Substitutions in an antibody Fv against a nitroreductase

The target is a nitroreductase from Xanthobacteraceae, and the sequence used here may be just one domain of it.

Target: MPDHGKLVPWRFILLEGEGRARAGAALADVLTQVEPDATPRRVEDERNRFLRAPVVVAVVSSAATHVKIPEIEQVLSSAAVVENLLIAATALGYGVTWLTEWPAYEPKARAALGLAEHERIAGFVYIGTATQKLEDRPRPNLDEIVTRF

The site is mostly helical, and the starting binder, an antibody Fv, meets it through both chains.

Starting design: VH: EVQLQESGPSLVKPSQTLSLTCSVTGDSITTKFWSWIRKFPGNKLEYMGYIFKDGSTYYHPSLKSRISITRDTSKNQYYLQLNSVTTEDTATYYCASSQLMVWGAGTTVTVSS VL: DIVLTQSPATLSVTPGDSVSLSCRASQSIGIVLHWYQQKSHESPRLLIKYADILESGIPSRFSGSGSGTDFTLSINSVETEDFGMYFCQQLLTDALTFGGGTKLEIK

The two are predicted to dock like this:
Amino acid sequence: MPDHGKLVPWRFILLEGEGRARAGAALADVLTQVEPDATPRRVEDERNRFLRAPVVVAVVSSAATHVKIPEIEQVLSSAAVVENLLIAATALGYGVTWLTEWPAYEPKARAALGLAEHERIAGFVYIGTATQKLEDRPRPNLDEIVTRF
Amino acid sequence: EVQLQESGPSLVKPSQTLSLTCSVTGDSITTKFWSWIRKFPGNKLEYMGYIFKDGSTYYHPSLKSRISITRDTSKNQYYLQLNSVTTEDTATYYCASSQLMVWGAGTTVTVSS
Amino acid sequence: DIVLTQSPATLSVTPGDSVSLSCRASQSIGIVLHWYQQKSHESPRLLIKYADILESGIPSRFSGSGSGTDFTLSINSVETEDFGMYFCQQLLTDALTFGGGTKLEIK
Repeated sequence: MPDHGKLVPWRFILLEGEGRARAGAALADVLTQVEPDATPRRVEDERNRFLRAPVVVAVVSSAATHVKIPEIEQVLSSAAVVENLLIAATALGYGVTWLTEWPAYEPKARAALGLAEHERIAGFVYIGTATQKLEDRPRPNLDEIVTRF
Repeated sequence: EVQLQESGPSLVKPSQTLSLTCSVTGDSITTKFWSWIRKFPGNKLEYMGYIFKDGSTYYHPSLKSRISITRDTSKNQYYLQLNSVTTEDTATYYCASSQLMVWGAGTTVTVSS
Repeated sequence: DIVLTQSPATLSVTPGDSVSLSCRASQSIGIVLHWYQQKSHESPRLLIKYADILESGIPSRFSGSGSGTDFTLSINSVETEDFGMYFCQQLLTDALTFGGGTKLEIK
């Protein structure tokens, strides 16, 4: 009798304390390998990337071939997890920012953060003390993004 | 360039507190993580913990009840205290910079009656 | 804690031989592994960062490879100054751990 447990195609890497500096240093060294023309300033900025918040959460997609669940649905569930994390952190009174940038796409950067070959970064969620009230951003024109069938 | 040097007693009696100083030159201790590591007889290395530029610390769980890492930013020094030592704490103690890139020369501490 | 197992414990060679040292992790660590050399009465010296990145000032006869759980340090044509202890170290977590070391000694 098979167990029908729920597939969980995502996980978290918690970057706090020195882990933020270790992750930044790893990405800085990878950057010099994949972008040899990077300036010393850019390399140093990358080294310090995660030190700008007391906690950073890397949301990892572990999507893989599955007999019943398409990979695209597994990847989409990872994005929903990122959004739930943003909502939860905001509800607890923290400031929060979701970024991806080059480390999410560079295979060597993913490996330097301890990811397996099939894993992907859905996002880096920076969590810290809120410094300002939420400002609404401009809304898209609904006529431009909505079509009637 | 960054240089680190350990100083302190070479002999400590059991049940006493081991206190070591790391003097840092070539960088400010308020800019990075600063670590303590020890090497036992037999070449076993153990990471002990760090102090971060904001004064926060990490201690290895096996030492958490006995270890304290502190600093004096005006002297550009940071310190290790290890309470209630036993002969099993006999080791060469190193301080090191972030990600263990640069190590001090090491100081050997023997715990013996 | 992530356990790193180095093999062999001792490797006896003649200068000019090429050698490989193994480090195996108890779980996948991606490429988050450093290699150090420590000679008698000296502090550890960083050789290789993140599995395969040669540290500045380290001779090119040293190289690293591997990912996940299996890692190798290679020395092409060992020189007399290369004898000593070699350690791998993972830095994936705050609980940094080291391998037990490989002693490279003259035959």

One stretch of the site presents target Glu18, Arg22, Ala25, Ala26 and Asp29. Another runs from target Lys108 past Ala111 and Ala112 into a loop at Gly114. Residues are numbered sequentially along each chain, without an antibody numbering scheme. Every structure and binding outcome here is a prediction from a modelled interface, and none is measured. Each trial is compared with the parent, the best design so far.

1. What happens with serine in place of light-chain Val32, a CDR-L1 residue that packs against target Ala112? Computed binding goes down, and the model cannot place the variant with confidence. An alanine side chain offers only a methyl group, so the smaller, polar serine probably makes a poorer neighbour than valine.

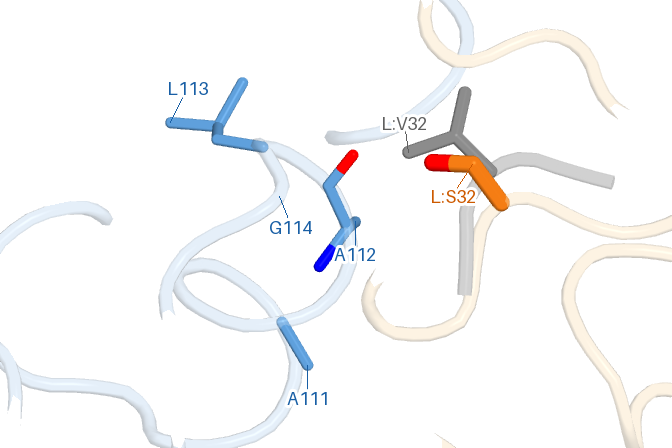
Serine in place of light-chain Val32 near target Ala111, Ala112 and Leu113, with the old side chain gray, the new one orange and target residues blue. Throughout, dashed lines are the polar contacts of just the one model drawn; the text counts only contacts that most of the models share.

2. What about methionine in place of light-chain Ile53, which lies against target Asp29 and Gln33 from CDR-L2? Predicted affinity is higher, and this design becomes the parent. Methionine keeps both contacts and adds target Val30. Its longer, unbranched side chain seems to reach nonpolar surface that isoleucine misses.

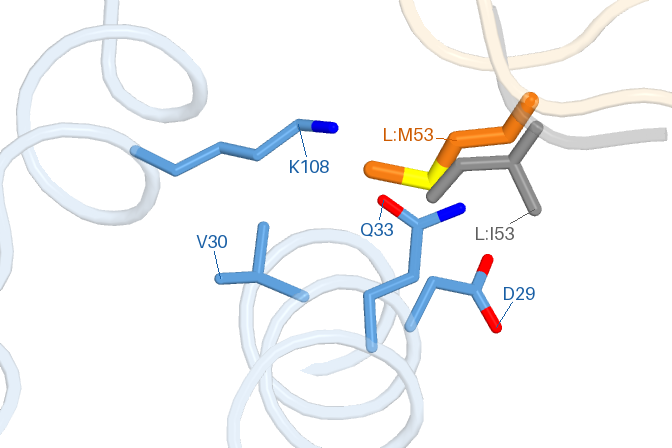
Methionine in place of light-chain Ile53, with target Asp29, Val30, Gln33 and Lys108.

3. How does the binder fare with tyrosine in place of heavy-chain Phe33 and leucine in place of light-chain Asp94? The phenylalanine, in CDR-H1, packs on target Gly17, Glu18 and Ala21. The aspartate, in CDR-L3, forms a salt bridge with target Arg22 and a hydrogen bond to the Gly19 backbone, but sits near the like charge of Glu18. The variant is far less likely to bind, by the model, and has no reliable pose. An added hydroxyl or a greasy side chain among charges could be responsible, but the trial cannot separate them.

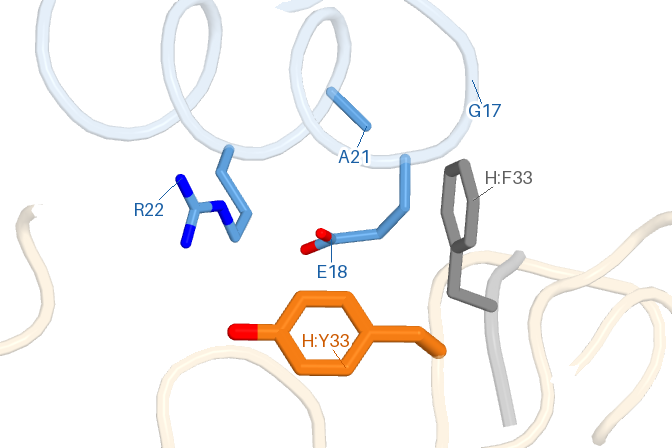
Tyrosine in place of heavy-chain Phe33, with target Gly17, Glu18, Ala21 and Arg22.

4. Does it matter if glutamine stands in place of light-chain Leu92, a CDR-L3 residue whose backbone hydrogen-bonds to target Arg22? Computed binding goes down sharply, and no convincing complex emerges. Glutamine has the same backbone groups, so that bond does not explain the result. Perhaps the loop needs a nonpolar side chain here to hold its shape.

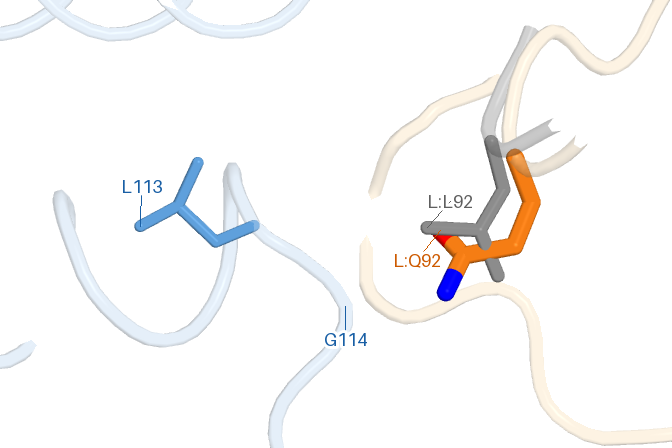
Glutamine in place of light-chain Leu92, laid onto the parent's pose near target Leu113 and Gly114.

5. What does histidine do in place of light-chain Asp94, the residue paired with target Arg22 and close to Glu18 and Gly19? It makes a better predicted binder, which is carried forward. Histidine only brushes Glu18 and Arg22, so the salt bridge and the Gly19 bond are gone. Heavy-chain Phe33 also leaves target Gly17, and light-chain Thr93 loses a backbone bond to Arg22. Relief from the repulsion with Glu18 plausibly outweighs these losses, a reminder to judge a salt bridge along with its neighbours.

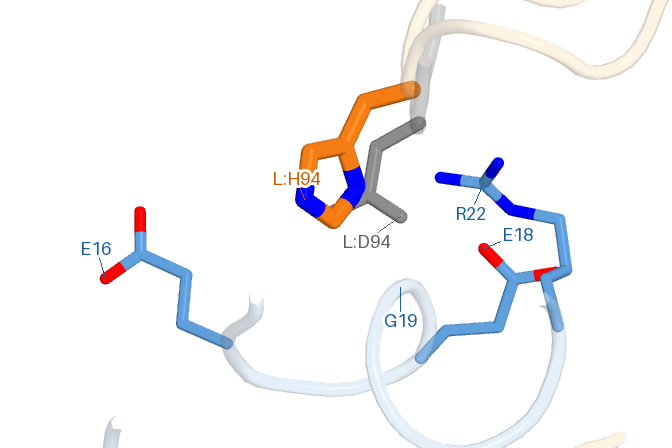
Histidine in place of light-chain Asp94, with target Glu18, Gly19 and Arg22.

6. What follows from glutamine in place of light-chain Gly30, a CDR-L1 residue that grazes target Ala111, Gly114 and Leu115? Predicted affinity is much lower, and the pose is uncertain. Glycine takes little room and allows unusual backbone angles, so a side chain may crowd the target or bend the binder's loop.

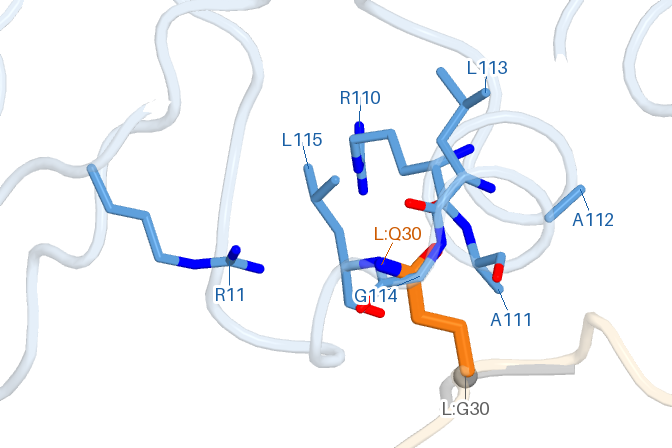
Glutamine in place of light-chain Gly30, laid onto the parent's pose near target Ala111, Gly114 and Leu115.

7. How does tyrosine compare in place of light-chain Leu92, with its backbone bond to target Arg22? This is a far poorer predicted binder, with no dependable placement on the target. The rigid ring may be too bulky for the space leucine fills.

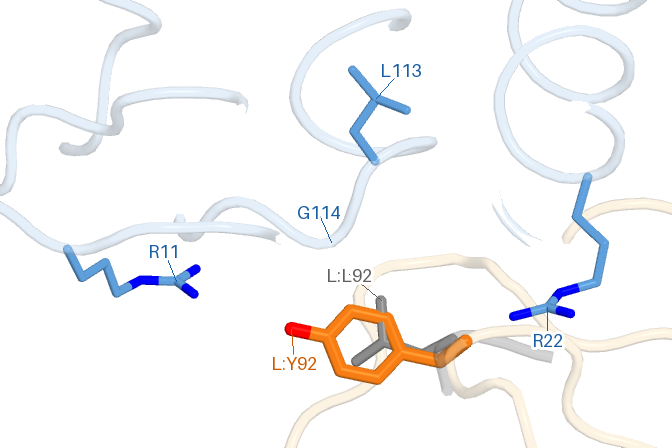
Tyrosine in place of light-chain Leu92, with target Arg22, Leu113 and Gly114.

8. And leucine in place of light-chain Gly30, in its faint contact with target Ala111, Gly114 and Leu115? Computed binding goes down steeply, and the model settles on no trustworthy pose. Polar and nonpolar replacements have now fared alike, which points toward space or backbone shape as the constraint.

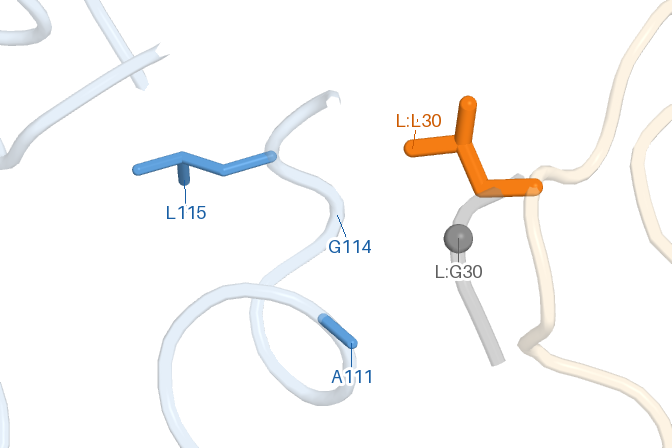
Leucine in place of light-chain Gly30, with target Ala111, Gly114 and Leu115.

9. Suppose methionine goes in place of light-chain Leu92, whose backbone bonds to target Arg22: what then? Predicted affinity is about the same, and the parent stays. The bond survives and methionine packs against target Gly114. Elsewhere, heavy-chain Phe52 gains contact with target Gly17 while heavy-chain Gln99 loses Ala25. Together with glutamine and tyrosine, this suggests that the position suits a flexible, nonpolar side chain of about leucine's size.

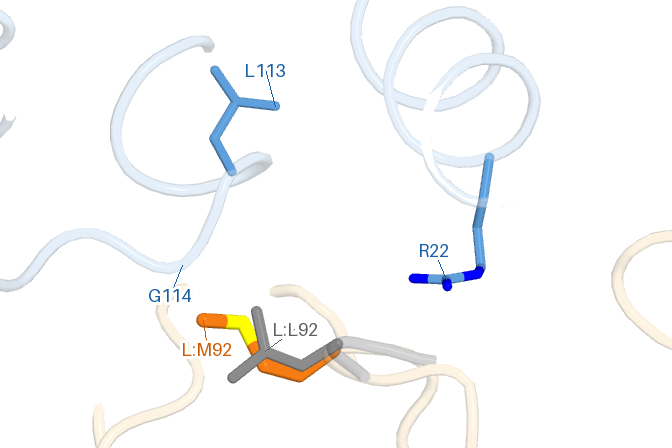
Methionine in place of light-chain Leu92, with target Arg22, Leu113 and Gly114.

10. What is the effect of alanine in place of light-chain Tyr50, whose ring rests on target Ala26 and Asp29 from CDR-L2? By the model, the variant is much less likely to bind, and its position is unresolved. A methyl group covers little of a helix face, so the lost packing is the likely cause.

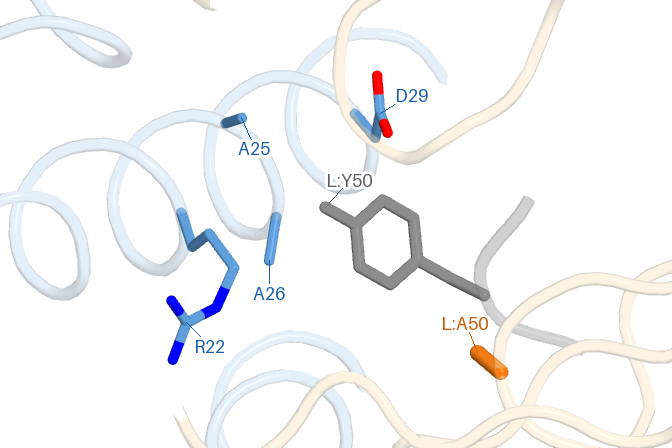
Alanine in place of light-chain Tyr50, with target Arg22, Ala25, Ala26 and Asp29.

11. What comes of proline in place of light-chain His94, which lightly touches target Glu18 and Arg22? Computed binding is essentially unchanged, so histidine is kept. Proline makes only a glancing contact with Arg22. That two such different residues perform alike supports the idea that the earlier gain came from removing aspartate's charge.

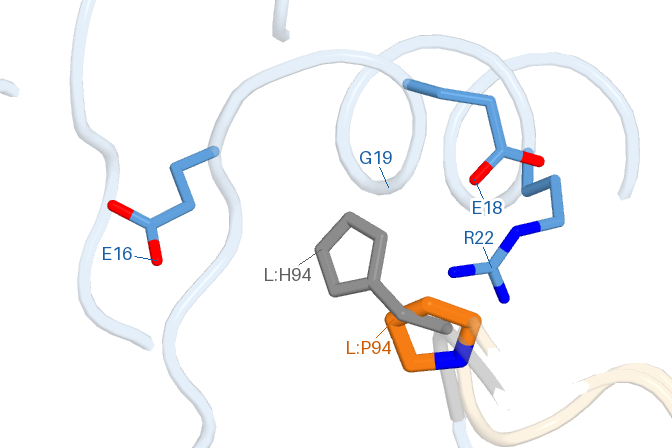
Proline in place of light-chain His94, with target Glu18, Gly19 and Arg22.

12. Where do we land with tryptophan in place of heavy-chain Phe33 and leucine in place of heavy-chain Lys53? In this parent the phenylalanine packs on target Arg22, while the lysine, in CDR-H2, just grazes target Leu51. Computed binding goes up by a large margin, and both substitutions are carried forward. Tryptophan hydrogen-bonds to target Glu18 and spreads across Glu18, Ala21, Arg22 and Ala25. Leucine still only grazes Leu51, and heavy-chain Phe52 picks up target Gly17. A broad ring with an NH donor suits small alanines beside a carboxylate, though the gain cannot be assigned to either substitution alone.

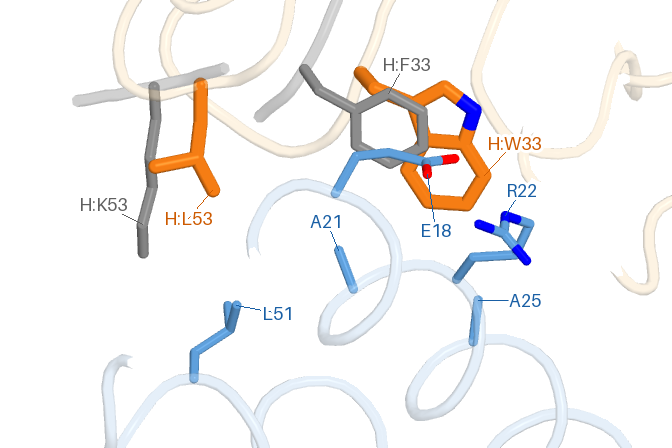
Tryptophan in place of heavy-chain Phe33 and leucine in place of heavy-chain Lys53, with target Glu18, Ala21, Arg22, Ala25 and Leu51.

13. What changes with valine in place of heavy-chain Tyr50, a CDR-H2 residue that packs on target Glu18 and hydrogen-bonds to it? The result is a much poorer predicted binder that the model cannot position reliably. Valine is short and has no hydroxyl, so it probably gives up both interactions.

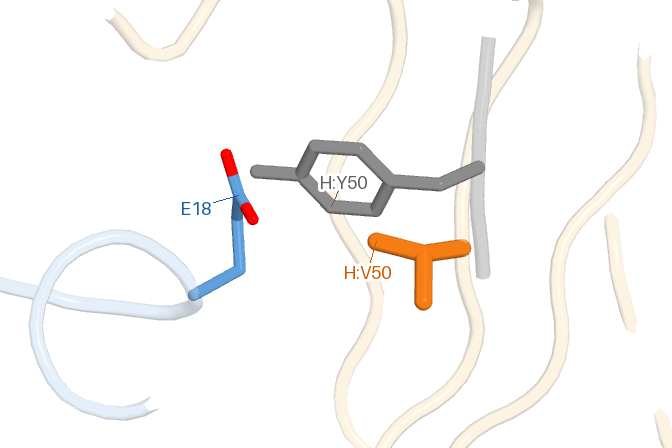
Valine in place of heavy-chain Tyr50, with target Glu18.

14. What of threonine in place of heavy-chain Leu100 in CDR-H3, along with valine in place of light-chain Glu55 in CDR-L2? Neither original residue touches the target consistently. Predicted affinity is lower. The replacements make no steady contact either, but heavy-chain Gln99 loses its packing on target Ala25 and its hydrogen bond to Asp29, and light-chain Leu91 stops packing on target Arg22. One or both of the original residues may help hold the contacting loops in place.

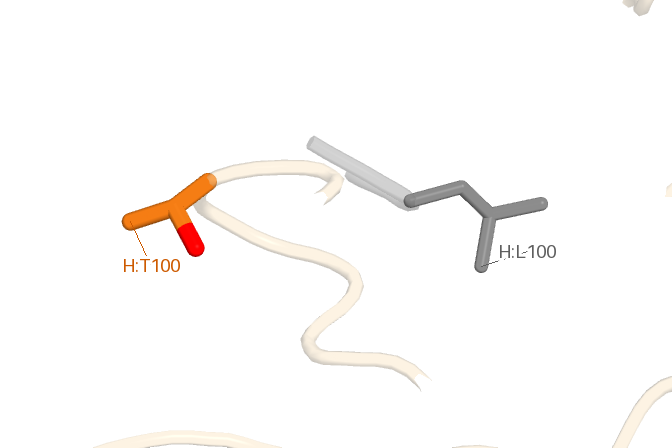
Threonine in place of heavy-chain Leu100, with the parent laid onto the new pose and no target residue near enough to draw.

15. How about tyrosine in place of both heavy-chain Trp33 and light-chain Asp52? The tryptophan bonds to target Glu18 and covers the helix as far as Ala25, and the aspartate, in CDR-L2, forms a salt bridge with target Lys108. This variant is less likely to bind, by the model. Heavy-chain Tyr33 keeps the Glu18 bond and packs on Glu18 and Ala21, but misses Arg22 and Ala25. Light-chain Tyr52 finds no lasting partner, light-chain Ile31 and Met53 lose contact with Lys108, and heavy-chain Gln99 loses its bond to target Asp29. The smaller ring, the missing charge or both could be the cause.

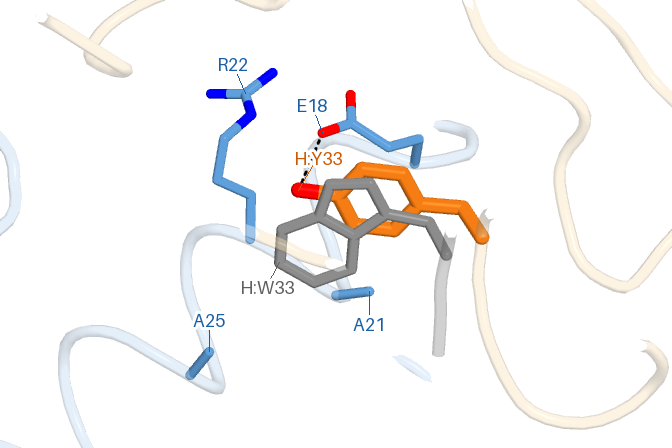
Tyrosine in place of heavy-chain Trp33, with target Glu18, Ala21, Arg22 and Ala25.

16. What results from arginine in place of light-chain Gly30 and isoleucine in place of light-chain Thr93? The glycine skims target Ala111, Gly114 and Leu115, and the threonine, in CDR-L3, skims target Arg22. Computed binding goes down. Arginine packs on target Ala111, Gly114, Leu115 and Ala116 and bonds to the Leu115 backbone, isoleucine stays marginal, and light-chain His94 gains a hydrogen bond to target Glu18. However, light-chain Ile31 loses its backbone bond to Ala111, and light-chain Leu91 loses its packing on Arg22. A side chain can evidently fit at position 30, perhaps by displacing the loop, though isoleucine may share in the decline.

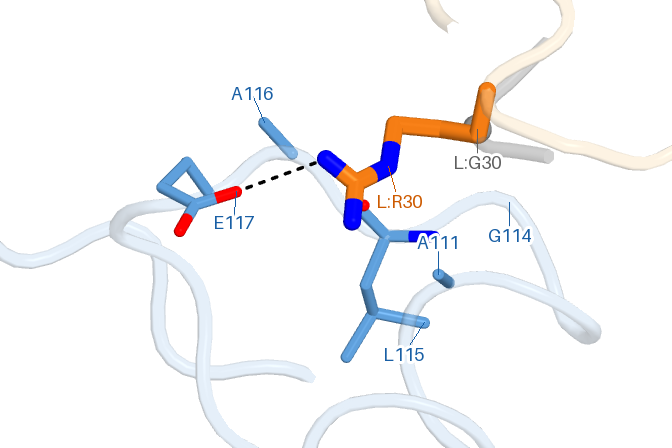
Arginine in place of light-chain Gly30, with target Ala111, Gly114, Leu115 and Ala116.

The best design is the one from trial 12, with heavy-chain Trp33 and Leu53 and light-chain Met53 and His94. It is a far better predicted binder than the starting design, and its interface is modelled with confidence.

Final design: VH: EVQLQESGPSLVKPSQTLSLTCSVTGDSITTKWWSWIRKFPGNKLEYMGYIFLDGSTYYHPSLKSRISITRDTSKNQYYLQLNSVTTEDTATYYCASSQLMVWGAGTTVTVSS VL: DIVLTQSPATLSVTPGDSVSLSCRASQSIGIVLHWYQQKSHESPRLLIKYADMLESGIPSRFSGSGSGTDFTLSINSVETEDFGMYFCQQLLTHALTFGGGTKLEIK

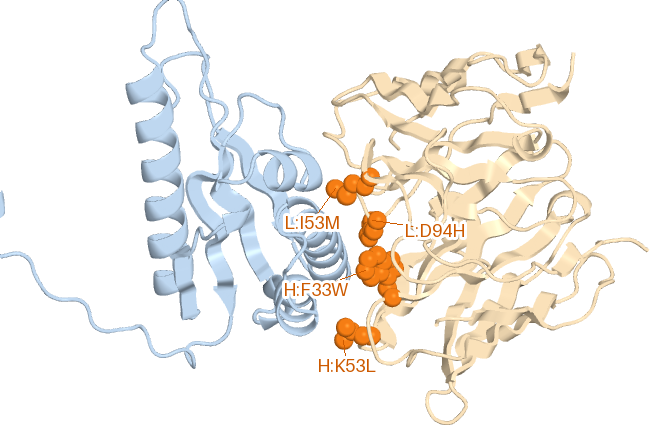
The whole final complex, with the target pale blue, the binder pale orange and the side chains that differ from the start as orange spheres.

What, then, does this target want? Around target Glu18, the predictions favor aromatic side chains that can donate hydrogen bonds: heavy-chain Tyr50 and Trp33, the latter introduced together with heavy-chain Leu53. Farther along the helix, they favor the ring of light-chain Tyr50 on target Ala26 and Asp29, and the nonpolar reach of light-chain Met53 toward target Val30. Target Arg22 is held by the backbones of light-chain residues 91 and 92, with leucine or methionine preferred at 92. Near target Ala111 and Ala112, the preference is for light-chain Gly30 and Val32, flanking the backbone bond of Ile31. The best design also keeps salt bridges from light-chain Lys49 to target Asp29 and from light-chain Asp52 to target Lys108, though neither is tested alone.

The predictions argue against aspartate at light-chain 94, against shrinking either Tyr50, against serine at light-chain 32, against glutamine or tyrosine at light-chain 92, and against enlarging light-chain Gly30. They also suggest care with residues behind the interface, which may support contacts they do not make themselves.